# Shaping a minibinder against a tetratricopeptide repeat protein

The target is a tetratricopeptide repeat protein from Steroidobacter, possibly a single domain of it. Its binding site is largely helical and mixes nonpolar side chains with amides and arginines.

Target sequence: MPEPVPAPVVREPTLSPASRALVNQAQIQLQSKNYPVAASSIERALRIEPGNPLLWIELGKVRQAEGNYVQAENMGRKAASMSVNAPRANSAAWSLIAESLRARGKNVQAREAELRAQGVR

Starting minibinder, 81 residues: NNSSSESRRRLLQQIIDLMKQIMRHLQELRARGADDGNDREREDLREAARDNLALFQQKAKNSGVDEEERRFVERFERALA

The two are predicted to dock like this:
Amino acid sequence: MPEPVPAPVVREPTLSPASRALVNQAQIQLQSKNYPVAASSIERALRIEPGNPLLWIELGKVRQAEGNYVQAENMGRKAASMSVNAPRANSAAWSLIAESLRARGKNVQAREAELRAQGVR
Amino acid sequence: NNSSSESRRRLLQQIIDLMKQIMRHLQELRARGADDGNDREREDLREAARDNLALFQQKAKNSGVDEEERRFVERFERALA
């Protein structure tokens, strides 16, 4: 295999103004442990921007906070698949996966996910 | 030291700031008019506004919210009716 090509163009996602407001609402509701309301707010943002990995990460964080680590991992993997050219979003997705795996006692898989989140070769 | 009164005031300020953000965006969507077909986005933001109002009412009981903030929230509530 030839040596790596030049660094690819990084295209980090952003949130639309409506999605940002809905994410802010979810974060405030999480502070109050209102998990169903927080999740509903992110799901509304996903109806606006279904292909934005940041929203899948935020929904995964809500699932993680309520202890649903299987769903949190799945949402992290969805976000990772959507962030191939977005290293910061991809790292956040893998961090969510790692935390969810560790909470489930899958420590070998969690370490592998942590290395991916850090970009270790 | 983490004070529960100070933490409540910070949370209430975040709620009020979000109310202002949502109102501003709703006004922008109305100014763009029905031509943009933003009915779903507008309805989603109104539901978020209702959730925000419910949280404010829960957290503001016997707290240090000033009179101007209470009047703003009352106008916010009427605008959502």

At the outset, binder helix 1 lies along the target from Pro17 to Gln31, while helix 2 touches the same stretch and reaches target Val37, Arg44 and Arg47. All structures and binding outcomes here come from computation, not measurement. Each round modifies the running best and is compared with it.

## Round 1: p.Gln21Arg + p.Leu45Gln

With p.Gln21Arg + p.Leu45Gln, predicted affinity falls sharply. Binder Gln21 in helix 1 originally rests on target Ala21 and hydrogen-bonds to target Asn24, while binder Leu45 in helix 2 covers target Ala18. The variant has no reliable placement. Either the added charge or the lost nonpolar surface could be responsible.

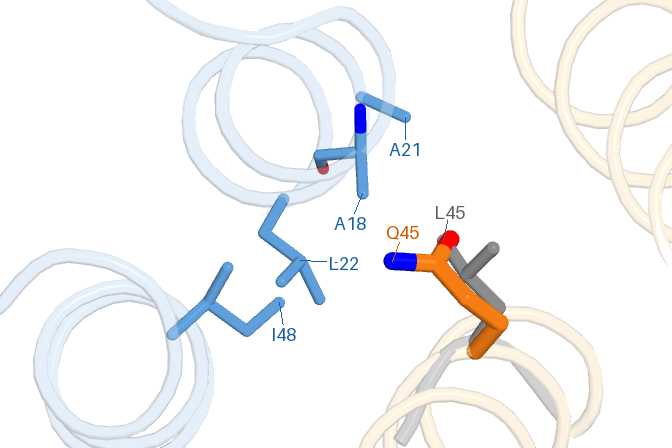
The p.Leu45Gln change overlaid on the earlier pose, with the old side chain gray, the new one orange, and target Ala18, Ala21, Leu22 and Ile48 blue. Here and below, any dashes link polar atoms that lie close in one sampled model; only those that persist from model to model count as bonds in the text.

## Round 2: p.Ala48Gly

The change p.Ala48Gly makes the modelled interaction much weaker. Binder Ala48, in helix 2, sits against target Gln25 and hydrogen-bonds to it through the backbone. With glycine, no convincing complex forms. This design may be unable to spare alanine's methyl group or its support for the helix.

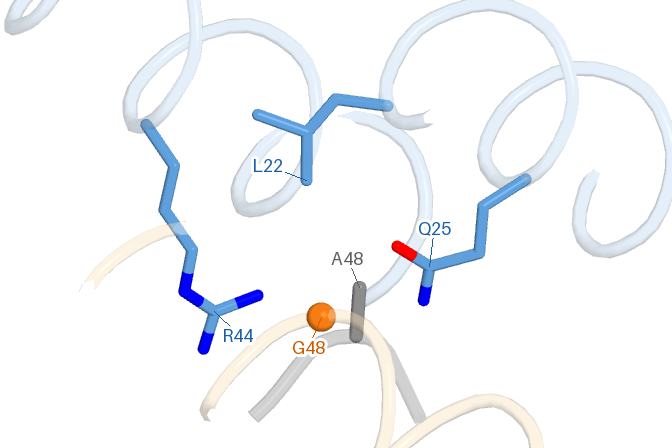
The p.Ala48Gly change beside target Leu22, Gln25 and Arg44.

## Round 3: p.Asn2Ser

Predicted affinity is about the same after p.Asn2Ser, so the starting design stays. Neither residue, at the beginning of binder helix 1, makes lasting contact with the target.

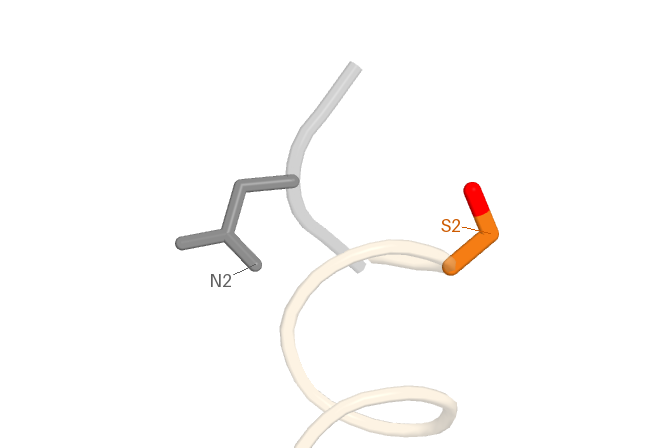
The p.Asn2Ser change, with the old binder overlaid on the new pose and no target residue nearby.

## Round 4: p.Asp44Leu

Predicted affinity rises with p.Asp44Leu, which enters the running best. In binder helix 2, aspartate touches target Arg44; leucine keeps that contact and adds target Ile48. Binder Glu41 also gains a hydrogen bond to the backbone of target Ala18. Leucine plausibly suits the nonpolar surface formed by isoleucine and the hydrocarbon stem of arginine.

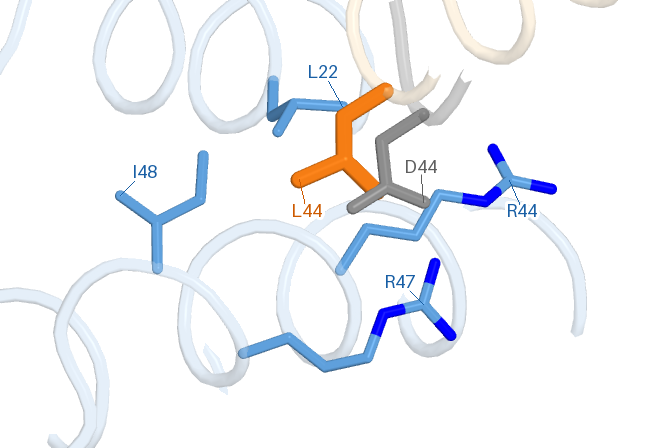
The p.Asp44Leu change among target Leu22, Arg44, Arg47 and Ile48.

## Round 5: p.Leu18Asn

After p.Leu18Asn, the modelled interaction gets weaker. Binder Leu18, in helix 1, spans target Ala21, Asn24, Gln25 and Ile28. Asparagine hydrogen-bonds to the backbone of target Ala21 and touches Asn24, but gives up the rest. Binder Ile22 gains target Ala21, and binder Asp51 shifts from target Val37 to Gln25. In this setting, the new contacts apparently do not repay the lost packing.

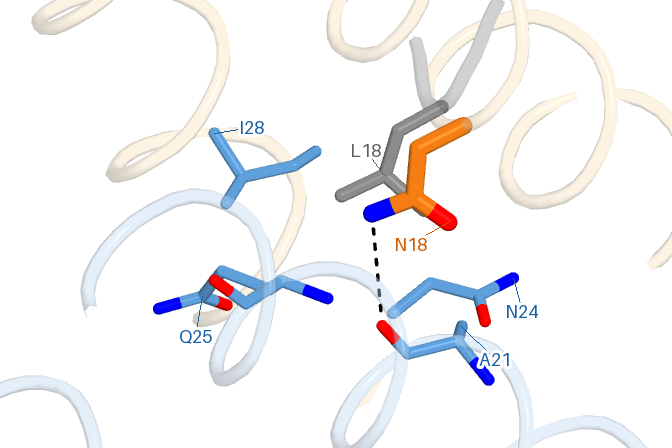
The p.Leu18Asn change facing target Ala21, Asn24, Gln25 and Ile28.

## Round 6: p.Glu47Ser + p.Ala48Asn

The pair p.Glu47Ser + p.Ala48Asn brings a large fall in predicted affinity. In the running best, binder Glu47 forms a salt bridge with target Arg44, and binder Ala48 touches target Leu22 while its backbone bonds to target Gln25. The variant cannot be placed confidently. Lost charge pairing and crowding at binder position 48 are both possible causes.

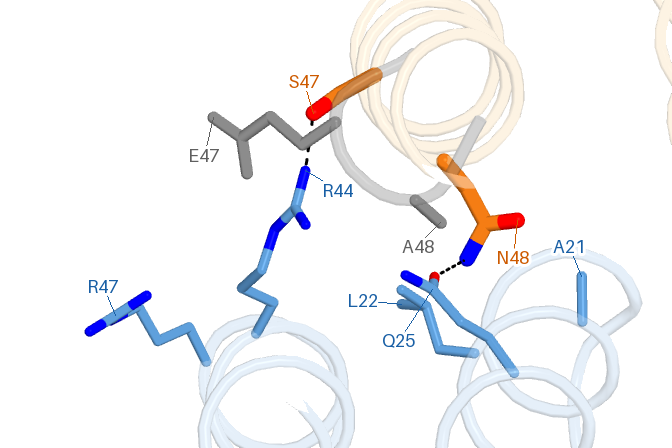
The p.Glu47Ser + p.Ala48Asn changes near target Leu22, Gln25, Arg44 and Arg47.

## Round 7: p.Ile15Leu + p.Asn52Val

Together, p.Ile15Leu + p.Asn52Val weaken the modelled interaction. Marginal contacts become closer: binder Leu15 in helix 1 meets target Ile28, and binder Val52 in helix 2 meets target Gln25. However, binder Leu11 and Gln14 lose their hold on target Gln31, and binder Glu41 loses its hydrogen bond to target Ala18. These losses may outweigh the local gains.

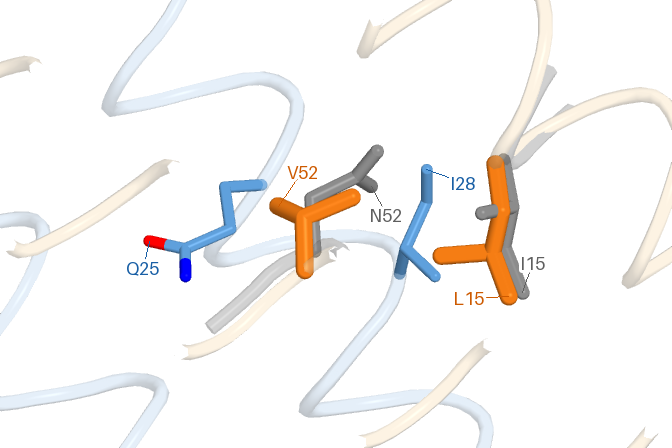
The p.Ile15Leu + p.Asn52Val changes with target Gln25 and Ile28.

## Round 8: p.Ile22Val + p.Ala48Tyr

With p.Ile22Val + p.Ala48Tyr, the modelled interaction gets far weaker. Binder Ile22, in helix 1, only grazes target Ala21, whereas binder Ala48 lies close against target Leu22 and Gln25. No dependable pose emerges for the variant. A ring too large for that gap is a likely cause, although the two changes are not separated.

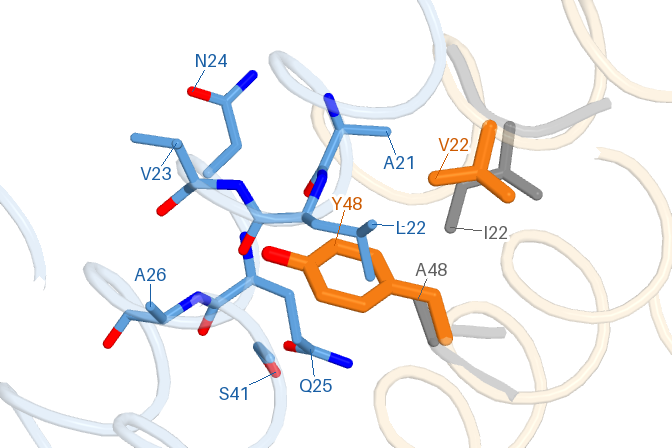
The p.Ile22Val + p.Ala48Tyr changes overlaid on the earlier pose, near target Ala21, Leu22, Gln25 and Ser41.

## Round 9: p.Asp51Ser

Predicted affinity falls with p.Asp51Ser. Binder Asp51, in helix 2, touches target Val37 and forms a salt bridge with target Arg44. Serine contacts target Gln25 instead. A short, neutral side chain cannot pair with arginine's charge, which probably explains the cost.

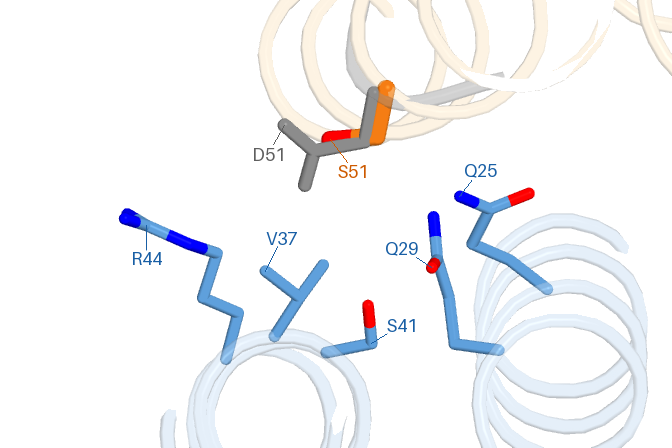
The p.Asp51Ser change among target Gln25, Gln29, Val37 and Arg44.

## Round 10: p.Leu55Met

The change p.Leu55Met gives a weaker modelled interaction. Binder Leu55, in helix 2, brushes target Ile28, Gln29, Ser32 and Asn34. Methionine settles more firmly on target Ile28 and Gln29, but binder Leu11 loses target Gln31 and binder Asp51 loses target Val37. Fitting the longer side chain may displace other parts of the interface.

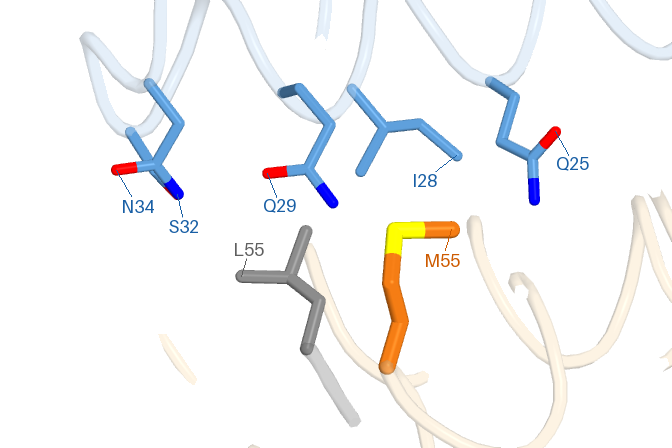
The p.Leu55Met change beside target Ile28, Gln29, Ser32 and Asn34.

## Round 11: p.Ala48Trp

On introducing p.Ala48Trp, predicted affinity falls steeply. Alanine's close fit against target Leu22 and Gln25 gives way to an uncertain binding geometry. Because this change comes alone, it supports the inference that binder position 48 has little room for bulk.

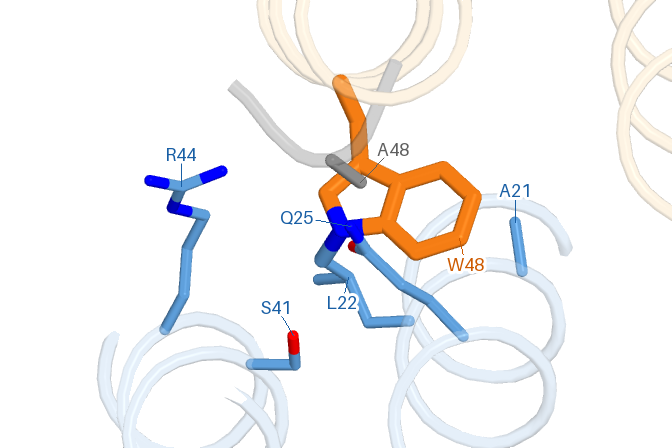
The p.Ala48Trp change with target Leu22, Gln25, Ser41 and Arg44.

## Round 12: p.Leu18Phe

The modelled interaction becomes much weaker with p.Leu18Phe. Leucine fits among target Ala21, Asn24, Gln25 and Ile28, but the phenylalanine variant finds no trustworthy pose. Both residues are hydrophobic, so the size and rigidity of the ring are the likelier problem.

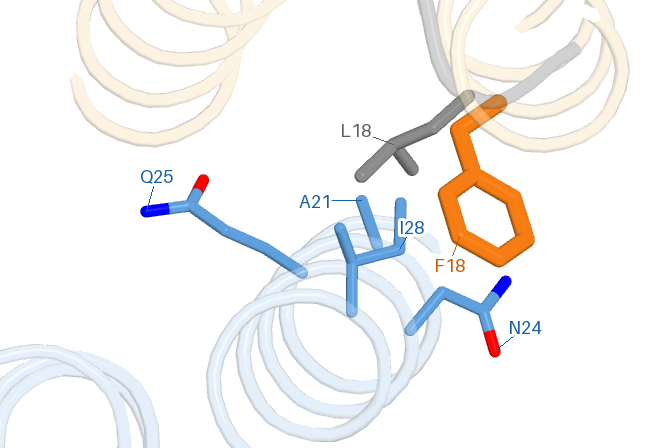
The p.Leu18Phe change facing target Ala21, Asn24, Gln25 and Ile28.

## Round 13: p.Ile15Leu + p.His25Thr

With p.Ile15Leu + p.His25Thr, predicted affinity rises, and both helix 1 changes join Leu44 in the running best. Binder Leu15 rests on target Ile28, which isoleucine only skims. Binder Thr25 touches target Pro17, as histidine does.

The contacts with target Gln31 and Ala18 lost in round 7 disappear again, so those losses alone cannot explain that earlier fall. The comparison suggests that the change accompanying binder Leu15 matters, but the contacts do not show why.

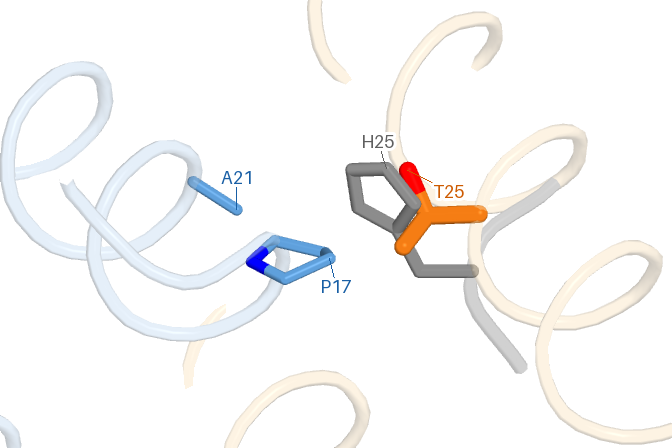
The p.His25Thr change beside target Pro17 and Ala21.

## Round 14: p.Ala48Gly

Applied to the present design, p.Ala48Gly makes the modelled interaction stronger and is carried forward. Binder Ala48 here touches target Leu22 but lacks its earlier backbone hydrogen bond to target Gln25. Glycine restores that bond, and binder Leu45 takes up contact with target Leu22, perhaps because the helix can approach more closely. The contrast with round 2 shows that the effect depends on the changes adopted in between.

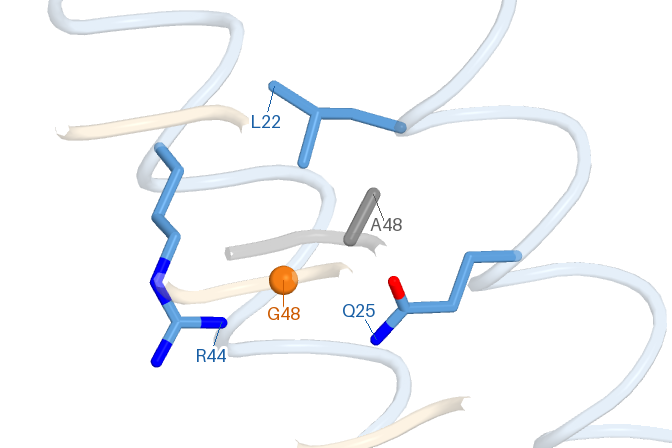
The p.Ala48Gly change with target Leu22, Gln25 and Arg44.

## Round 15: p.Val73Ile

After p.Val73Ile, predicted affinity falls. This position is in binder helix 3, and neither side chain has a persistent target contact. The contacts do not explain the result; an effect on the binder's own packing is possible.

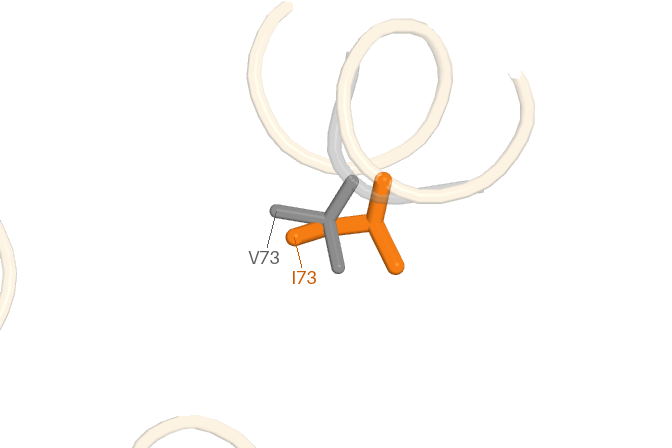
The p.Val73Ile change, with no target residue close enough to draw.

## Round 16: p.Leu18Asn + p.Asn52Val

The combination p.Leu18Asn + p.Asn52Val strengthens the modelled interaction and gives a new running best. Binder Asn18 loses leucine's contact with target Asn24 but hydrogen-bonds to the backbone of target Ala21. Unlike in round 5, it also keeps target Gln25 and Ile28. Binder Asn52 only grazes target Gln25 and Gln29, whereas valine lies against that Gln25 and bonds to it through the binder backbone.

Both changes appear earlier in variants with lower predicted affinity. They may help each other or depend on the altered background, and neither can take sole credit.

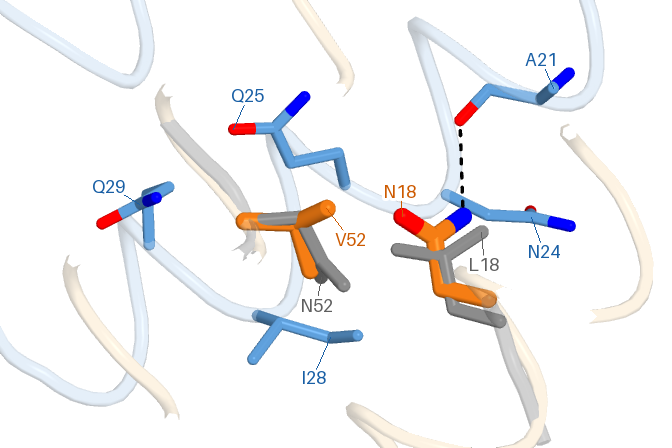
The p.Leu18Asn + p.Asn52Val changes among target Ala21, Asn24, Gln25, Ile28 and Gln29.

## Round 17: p.Leu44Pro

The change p.Leu44Pro leaves predicted affinity essentially level and is not kept. Proline touches target Arg44, Arg47 and Ile48, just as leucine does. Target Arg47 gains a salt bridge with binder Glu47, and its charge is no longer close to that of binder Arg40. These benefits might offset proline's usual cost in a helix.

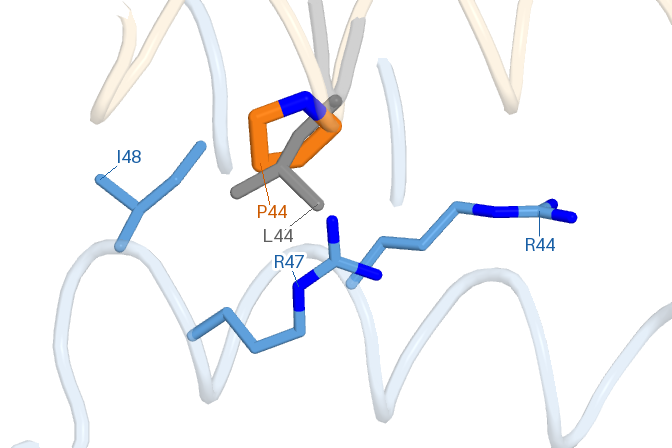
The p.Leu44Pro change against target Arg44, Arg47 and Ile48.

## Round 18: p.Glu41Asp

With p.Glu41Asp, the modelled interaction is about as strong as before, and the running best stays. Either acid in binder helix 2 touches target Ile48, so length seems to matter little here. The like charges of binder Arg40 and target Arg47 separate without evident benefit.

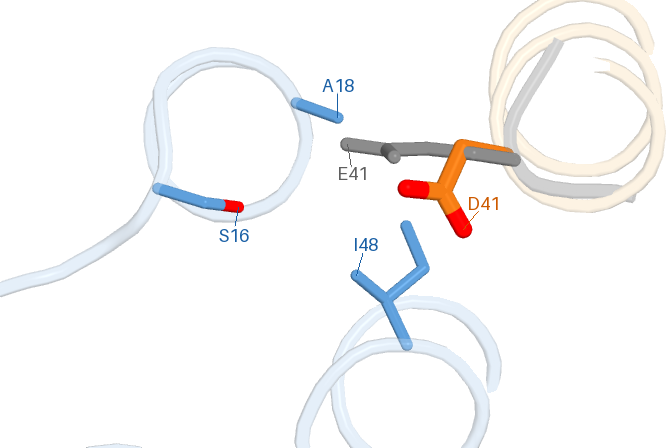
The p.Glu41Asp change near target Ser16, Ala18 and Ile48.

## What this target wants from a binder

The best design overall comes from round 16, with predicted affinity far above the start and a confidently modelled interface. It carries p.Ile15Leu + p.Leu18Asn + p.His25Thr + p.Asp44Leu + p.Ala48Gly + p.Asn52Val.

Final sequence: NNSSSESRRRLLQQLIDNMKQIMRTLQELRARGADDGNDRERELLREGARDVLALFQQKAKNSGVDEEERRFVERFERALA

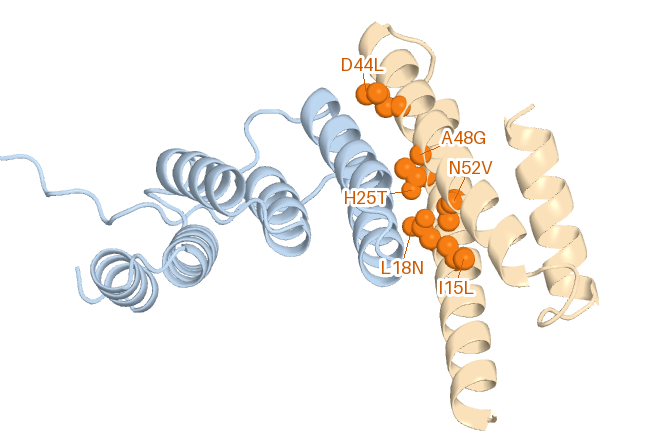
The whole final complex, with the target pale blue, the binder pale orange and side chains that differ from the start as orange spheres.

On binder helix 2, the predictions favor a nonpolar residue at position 44, against target Ile48 and the neighboring arginines, and acids at binder positions 47 and 51 to pair with target Arg44. The evidence is more direct for binder Asp51. Binder position 48 should be very small: in the final setting, Gly48 and Val52 offer their backbones to target Gln25, while binder Leu45 covers target Ala18 and Leu22.

On helix 1, the favored combination places binder Leu15 on target Ile28 and binder Thr25 on target Pro17. Between them, the amides of binder Asn18 and Gln21 hydrogen-bond to the target's Ala21 backbone and Asn24, respectively.

The predictions disfavor bulk at binder position 48, phenylalanine at 18, serine at 51, methionine at 55 and isoleucine at 73. They favor binder Gly48 and Asn18 only in the company of other changes, so neither should be transferred to another design in isolation.